Student: The target is a bacterial BMC domain protein, with the sequence MNEALGMIETKGLVGSIEAADAMVKAANVTLVGKEHVGGGLVTVLVRGDVGAVKAATDAGAAAAQRVGELLSVHVIPRPHTEVETILPKNK
The starting nanobody, numbered sequentially along its chain, is QLQLVESGGGLVQAGGSMRLSCAASGSVSDYIDGWHRQAPGKQRELVAAILDEGAEYDDSVKGRFTISRDNTKNTVYLQMNSLKVEDTAVYYCARLVLGDDSRRYWGQGTQVTVSS

Modelled complex:
Amino acid sequence: MNEALGMIETKGLVGSIEAADAMVKAANVTLVGKEHVGGGLVTVLVRGDVGAVKAATDAGAAAAQRVGELLSVHVIPRPHTEVETILPKNK
Amino acid sequence: QLQLVESGGGLVQAGGSMRLSCAASGSVSDYIDGWHRQAPGKQRELVAAILDEGAEYDDSVKGRFTISRDNTKNTVYLQMNSLKVEDTAVYYCARLVLGDDSRRYWGQGTQVTVSS
Repeated sequence: MNEALGMIETKGLVGSIEAADAMVKAANVTLVGKEHVGGGLVTVLVRGDVGAVKAATDAGAAAAQRVGELLSVHVIPRPHTEVETILPKNK
Repeated sequence: QLQLVESGGGLVQAGGSMRLSCAASGSVSDYIDGWHRQAPGKQRELVAAILDEGAEYDDSVKGRFTISRDNTKNTVYLQMNSLKVEDTAVYYCARLVLGDDSRRYWGQGTQVTVSS
């Protein structure tokens, strides 16, 4: 069974870095990806158990809101195997 | 274990230039590097960050500061030109690491003092 997946999308790198830092400080989660899409949008991804991911994304959203522009927050408690094919690959 | 060591700080006249270096020891595969600064009485703030697809700067330093990386030396740089007295601060490099031991790692900080 795959771990939960959390995602925070911000405008700009500043918000995403502060969100990612807050997420790993708030709960036992692992940062597993970053995506820099066109228009200055940055997405940060975390994994862990569902409770940890939820706590992390709450903290990350608050941090992003304080320093930048938070666009979206998503938590997928049981991501399907096919979600893995669209995640950033670090090869 | 990842360690970050800054160098290059010191005293410089306003209008001058300075390059900070941050040597990383330890091997990590996926990360985001940045420079932060903390002026007296202020909170630490992000000054510049670099990702594979580009760099981003705080508005107060755009056009004057340039962040860059040398992957062969595992070193990140901050070139600071046209320095102003308000740039006086302790500058910290940071690396946000993905994967195992996900967290933001900090250097010890290096003082930059800009005199008029």

Tutor: All the structures and effects on binding described here are computed predictions, not laboratory measurements.

Student: The first mutant carries L51S, in the nanobody's CDR2. The leucine lies against the target's L13, K34 and H36. What does a serine do there?

Tutor: The swap is expected to help, so this mutant becomes the template, the best design so far, on which the next swap is made. S51 forms a hydrogen bond with H36. The binder's I32, E53 and L96 also gain contacts with the target's L13, H36 and I17, respectively. A small polar side chain probably suits the histidine and lets its neighbors settle closer.

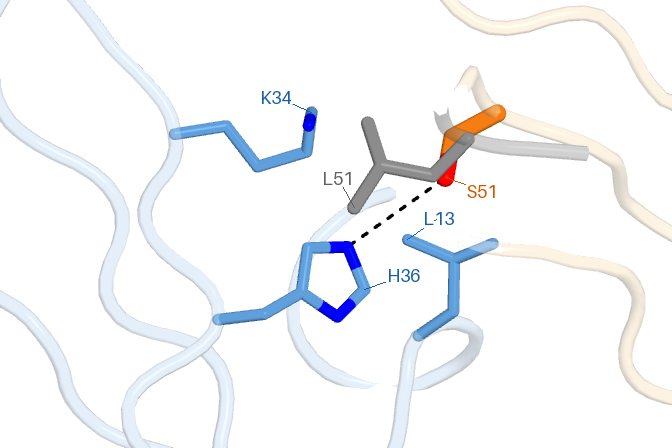
L51S is shown with the old side chain in gray, the new one in orange, and target residues L13, K34 and H36 in blue. Here and below, any dashes link polar atoms that lie close in one sampled model; only those that persist from model to model count as bonds in the text.

Student: In CDR3, the backbone of G99 makes a hydrogen bond with the backbone of the target's L31. What happens with G99A?

Tutor: Predicted affinity falls sharply, and the template keeps its glycine. The mutant cannot be placed reliably on the target, so there are no new contacts to read. Glycine allows backbone angles that most residues disfavor, and the loop may need such a shape to meet L31.

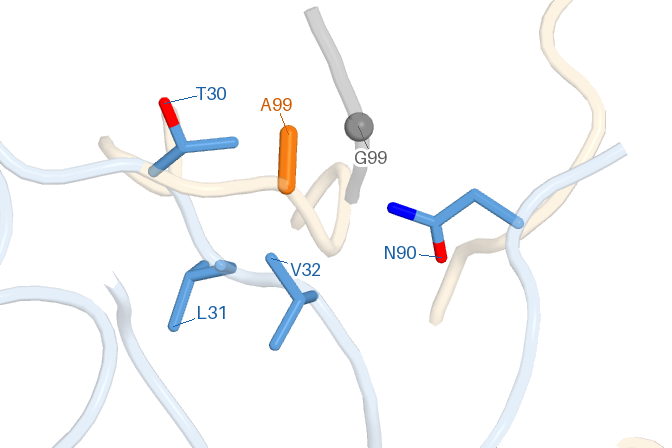
The G99A mutant is laid onto the earlier design's pose, beside target residues T30, L31, V32 and N90.

Student: S102, in the same loop, touches the target's T30 and L31 and hydrogen-bonds to the L31 backbone. How does S102M fare?

Tutor: It is expected to hurt badly, so S102 stays. Here too the prediction gives no dependable arrangement of the complex. Methionine is much longer than serine and has no hydroxyl, so it plausibly gives up the hydrogen bond while crowding the target's strand.

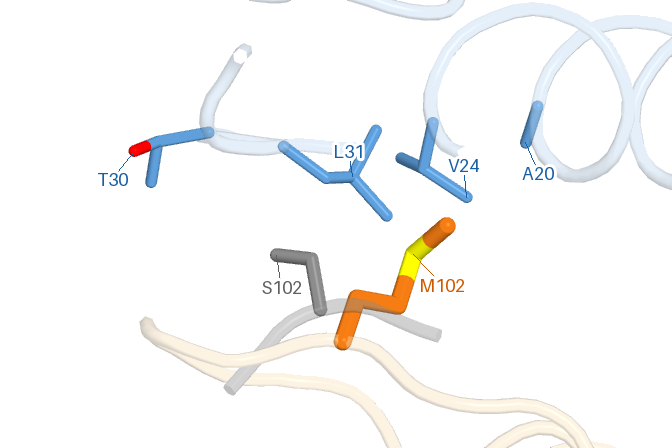
S102M is shown with target residues A20, V24, T30 and L31.

Student: What about L98F? This CDR3 leucine rests on the target's L31 and G33.

Tutor: Predicted affinity rises a great deal, and F98 joins S51 in the template. The phenylalanine keeps both contacts and also reaches the target's K34. Since G33 has no side chain, the strand likely offers a flat patch there, which an aromatic ring covers better than a branched leucine.

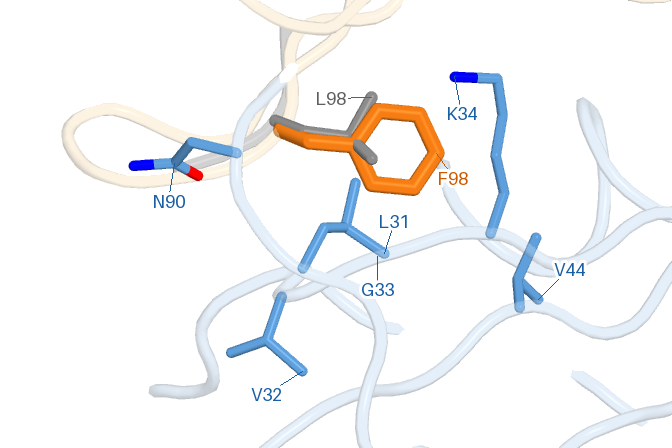
L98F appears among target residues L31, V32, G33, K34, V44 and N90.

Student: Back in CDR2, E56 sits against the target's G12 and L13, with a hydrogen bond to the L13 backbone. What does E56Y do?

Tutor: Predicted affinity stays about level, and the template retains E56. The tyrosine trades the glutamate's contacts for one with the target's V14. Meanwhile the binder's A49 loses touch with L13, and S102 with T30. New hydrophobic contact may roughly repay what is lost.

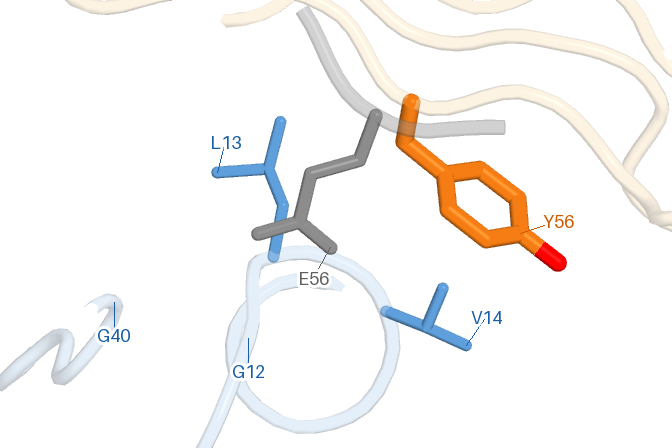
E56Y is drawn with target residues G12, L13, V14 and G40.

Student: I32, in CDR1, contacts the target's L13, I17 and K34. How does I32D turn out?

Tutor: This swap is expected to hurt and is not kept. D32 forms a salt bridge with K34 and still meets I17, but no longer L13. Elsewhere the binder's D30 loses its own bridge to K34 and S51 its bond to H36, although E56 gains contact with V14, including a hydrogen bond to its backbone. One salt bridge thus replaces another, probably at the cost of putting a charge beside a hydrophobic helix surface.

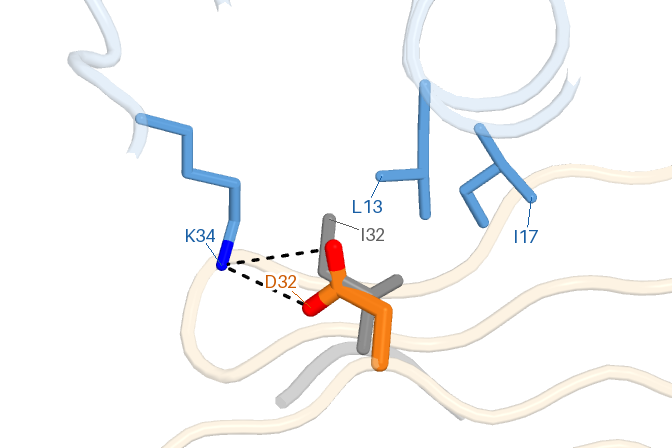
I32D is seen beside target residues L13, I17 and K34.

Student: R104, in CDR3, forms salt bridges with E18 and D21 on the target's helix and leans on D21, though it is also near the positive K25. What comes of R104N?

Tutor: Predicted affinity falls steeply, so the arginine remains. N104 still touches D21 and hydrogen-bonds to it, but both salt bridges are gone. The bond from S51 to H36 also disappears, and in the binder's framework R44 comes near K25 while L46 meets I17. A short, neutral side chain seems a poor substitute for one that pairs with both acids.

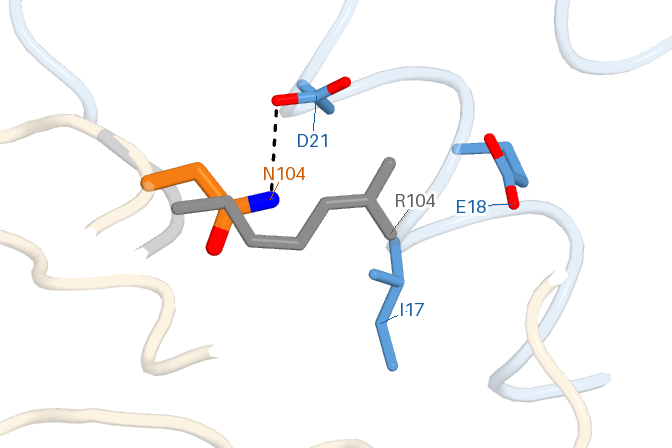
R104N is shown with target residues I17, E18 and D21.

Student: S29, in CDR1, only grazes the target's K91. And S29T?

Tutor: No real change is expected, and the template keeps S29. The threonine makes no lasting contact with the target. At the rim of the interface, an extra methyl group probably has little to act on.

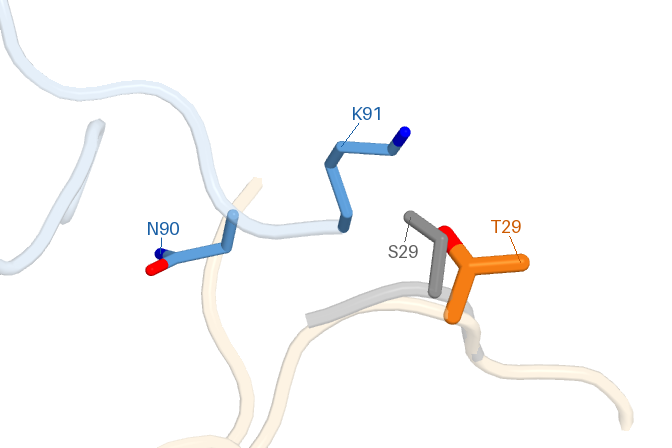
S29T appears with target residues N90 and K91.

Student: The template's F98 covers the target's L31, G33 and K34. What is the effect of F98Y?

Tutor: Predicted affinity falls, and phenylalanine stays. Tyrosine touches the same residues, and the only loss is between the binder's S51 and the target's L13, so the contacts explain little. Perhaps the added hydroxyl is partly buried without a partner.

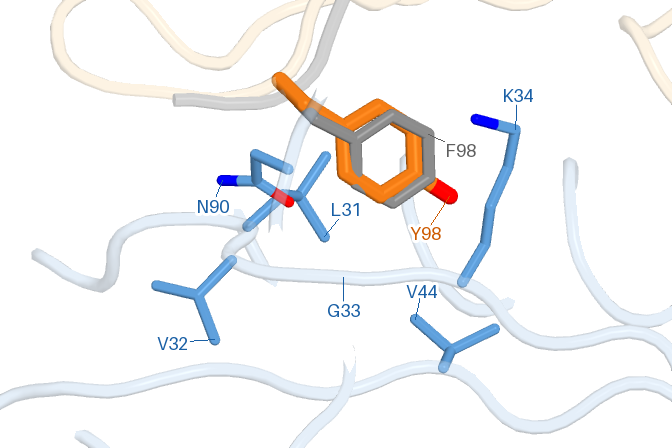
F98Y is drawn among target residues L31, V32, G33, K34, V44 and N90.

Student: How about I32L, at the binder's isoleucine that meets L13, I17 and K34?

Tutor: It is expected to make little difference, so I32 is retained. Leucine reaches the same target residues. Around it, the binder's L46 gains contact with I17 and E56 with V14, while L96 loses the target's A20. Taken with I32D, this suggests that hydrophobic character matters more here than exact branching.

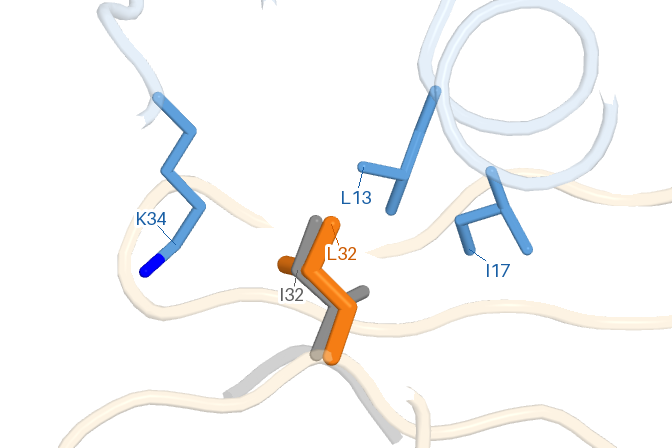
I32L is shown beside target residues L13, I17 and K34.

Student: G99N replaces the glycine whose backbone pairs with the target's L31. What is predicted?

Tutor: Predicted affinity is essentially unchanged, and the template stays with G99. N99 preserves the hydrogen bond between the backbones. After glycine, asparagine is the residue most comfortable with left-handed backbone angles, which fits the idea that the loop needs an unusual turn here.

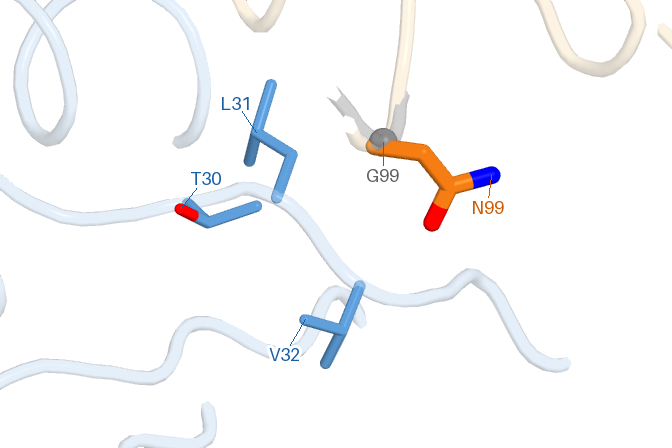
G99N is seen with target residues T30, L31 and V32.

Student: And G99A, at that same link to L31, now that the template carries F98?

Tutor: It is still expected to hurt, though less severely, and is left out. This time the complex can be modelled, with A99 only brushing the target's T30 and L31 and the backbone bond missing. Because the larger asparagine is tolerated, backbone preference is a likelier cause than size.

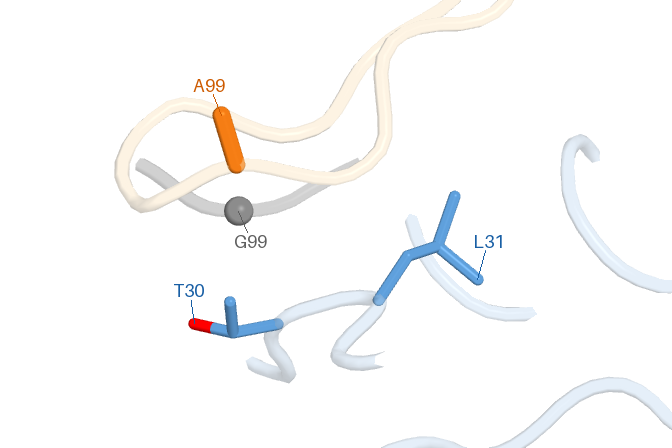
G99A is shown with target residues T30 and L31.

Student: What does S102D do? The serine contacts the target's T30 and L31 and bonds to the L31 backbone.

Tutor: There is a large fall in predicted affinity, so serine is kept. D102 still touches L31 and hydrogen-bonds to its backbone, losing only T30, which hardly accounts for so much. Burying a charge near the strand's carbonyl oxygens may be costly. Together with S102M, it points to a need for something small, polar and uncharged.

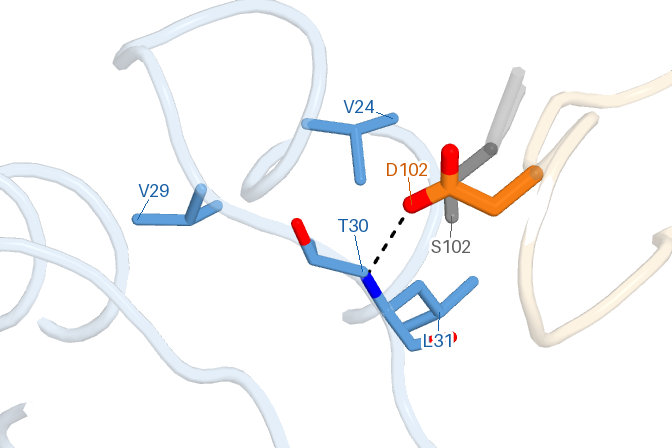
S102D appears beside target residues V24, V29, T30 and L31.

Student: G54, in CDR2, has just a faint contact with the target's L13. How does G54I do?

Tutor: Predicted affinity rises, and the template now carries S51, I54 and F98. The isoleucine lies against the target's H36, which the binder's E53 stops touching, and the binder's D52 gains a salt bridge with K34. The benefit may come from covering the histidine ring, from a shift of the loop that brings D52 to the lysine, or from both.

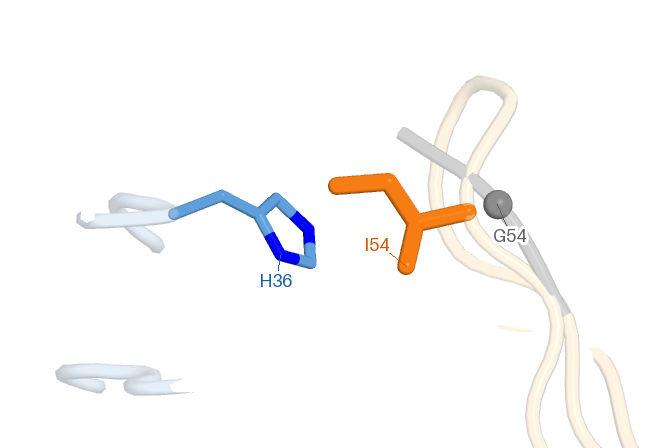
G54I is drawn with target residue H36.

Student: What happens with R104Y, at the arginine that bridges to the target's E18 and D21?

Tutor: The swap is expected to hurt greatly, and R104 stays. The tyrosine rests against I17 and D21 with no salt bridges, and the binder's S102 slips off T30. As with asparagine, losing the positive charge is the likely cause, and the ring's contact with the helix does not appear to compensate.

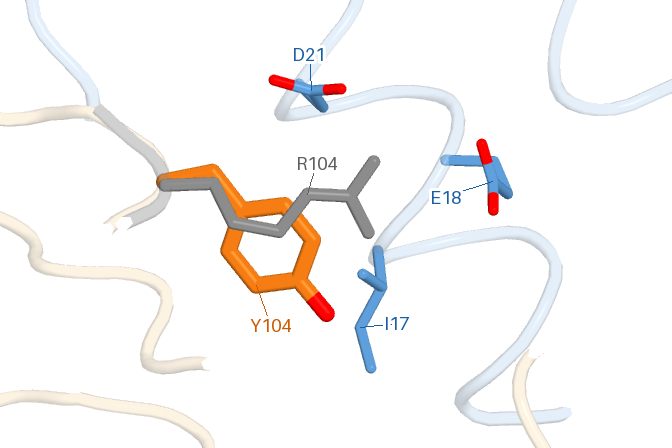
R104Y is shown beside target residues I17, E18 and D21.

Student: With I54 in the template, E56 still meets the target's G12 and L13 and bonds to the L13 backbone. What does E56Y give in this setting?

Tutor: Once more predicted affinity hardly moves, and the swap is not carried forward. Y56 now touches both L13 and V14 but lacks the hydrogen bond, and the binder's A49 and S102 again lose L13 and T30. This position seems able to use either a polar bond or hydrophobic contact.

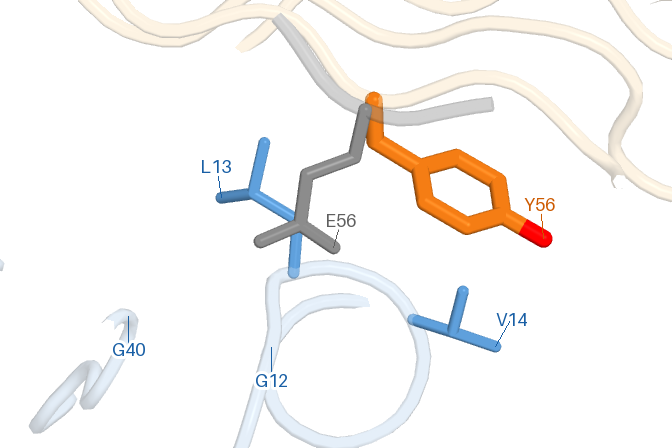
E56Y appears with target residues G12, L13, V14 and G40.

Student: What about F98E, where the ring lies over the target's L31, G33 and K34?

Tutor: Predicted affinity falls a long way, so F98 remains. The glutamate touches L31 and G33 but makes no salt bridge with K34, and even loses contact with it, while the binder's S51 picks up that lysine. This patch probably favors a nonpolar cover, despite the positive charge nearby.

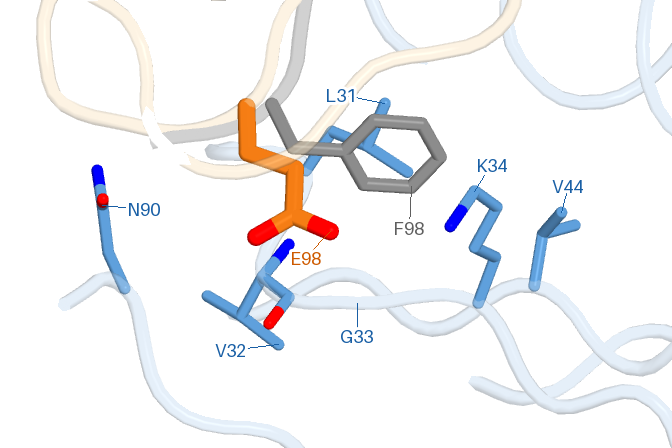
F98E is seen among target residues L31, V32, G33, K34, V44 and N90.

Student: I50, in CDR2, scarcely reaches the target's L13. How does I50W compare?

Tutor: It is expected neither to help nor to hurt, and I50 is kept. Tryptophan's contact with L13 is just as marginal, though the binder's D52 now touches H36. The side chain may point mostly away from the target, where extra bulk adds little.

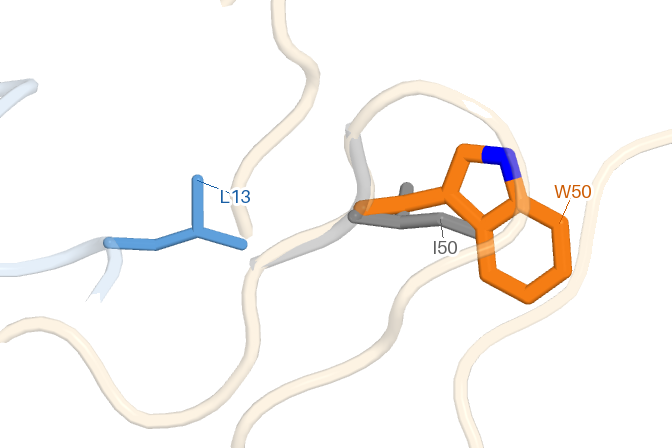
I50W is shown with target residue L13.

Student: R103, in CDR3, makes only glancing contact with the target's V24. What follows from R103Y?

Tutor: Predicted affinity falls heavily, and the template is unchanged. Y103 hydrogen-bonds to D21 and lies against D21, V24 and L31. The binder's E56 also gains a bond to the V14 backbone, and F98 a contact with V32. However, S102 loses its hold on T30 and L31, including its hydrogen bond. The tyrosine seems to displace that serine, whose interactions may be worth more than all the new ones.

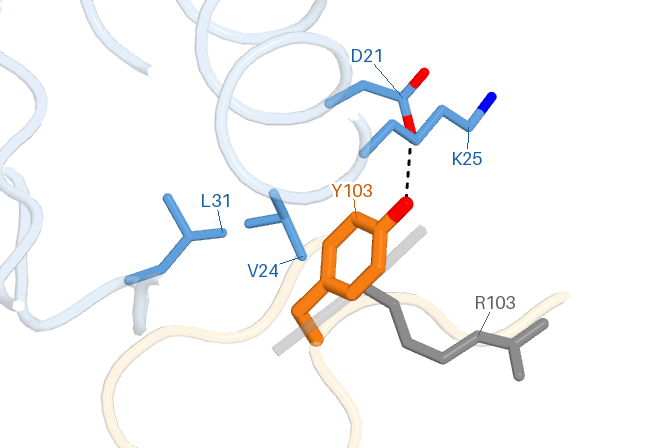
R103Y is drawn with target residues D21, V24, K25 and L31.

Student: Which design comes out best overall?

Tutor: The L51S/G54I/L98F mutant, whose predicted affinity is far above that of the start and whose interface is modelled with confidence. Its sequence is QLQLVESGGGLVQAGGSMRLSCAASGSVSDYIDGWHRQAPGKQRELVAAISDEIAEYDDSVKGRFTISRDNTKNTVYLQMNSLKVEDTAVYYCARLVFGDDSRRYWGQGTQVTVSS

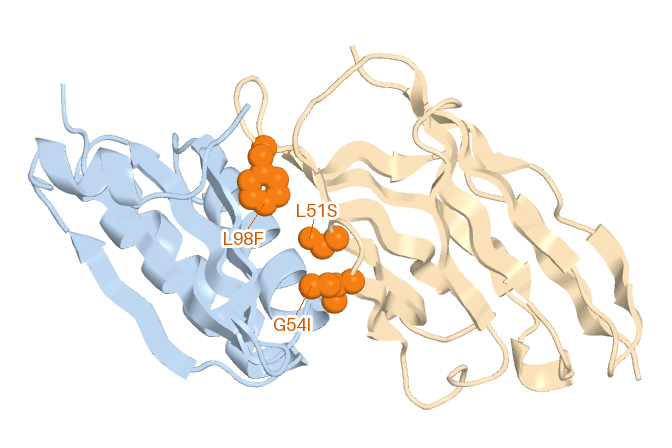
The whole final complex is shown with the target in pale blue, the binder in pale orange, and the side chains that differ from the start as orange spheres.

Student: So what does this target want from a binder?

Tutor: The predictions favor a CDR3 fitted closely to the target's strand from T30 to K34. That means phenylalanine at binder position 98, glycine or asparagine at 99 to preserve the backbone bond, and a small, neutral serine at 102. Arginine at 104 anchors the same loop to the helix through the target's E18 and D21.

In the other loops, they favor an aliphatic residue at 32 beside the target's I17, and a small polar residue at 51 with a hydrophobic one at 54 around H36. The binder's D30 and D52 pair with K34, while positions 29, 50 and 56 tolerate the swaps tried.

They argue against acids at 32, 98 or 102, tyrosine at 98, alanine at 99, methionine at 102 and loss of the charge at 104. They also disfavor tyrosine at 103, which gains contacts of its own as S102 loses its place on the strand.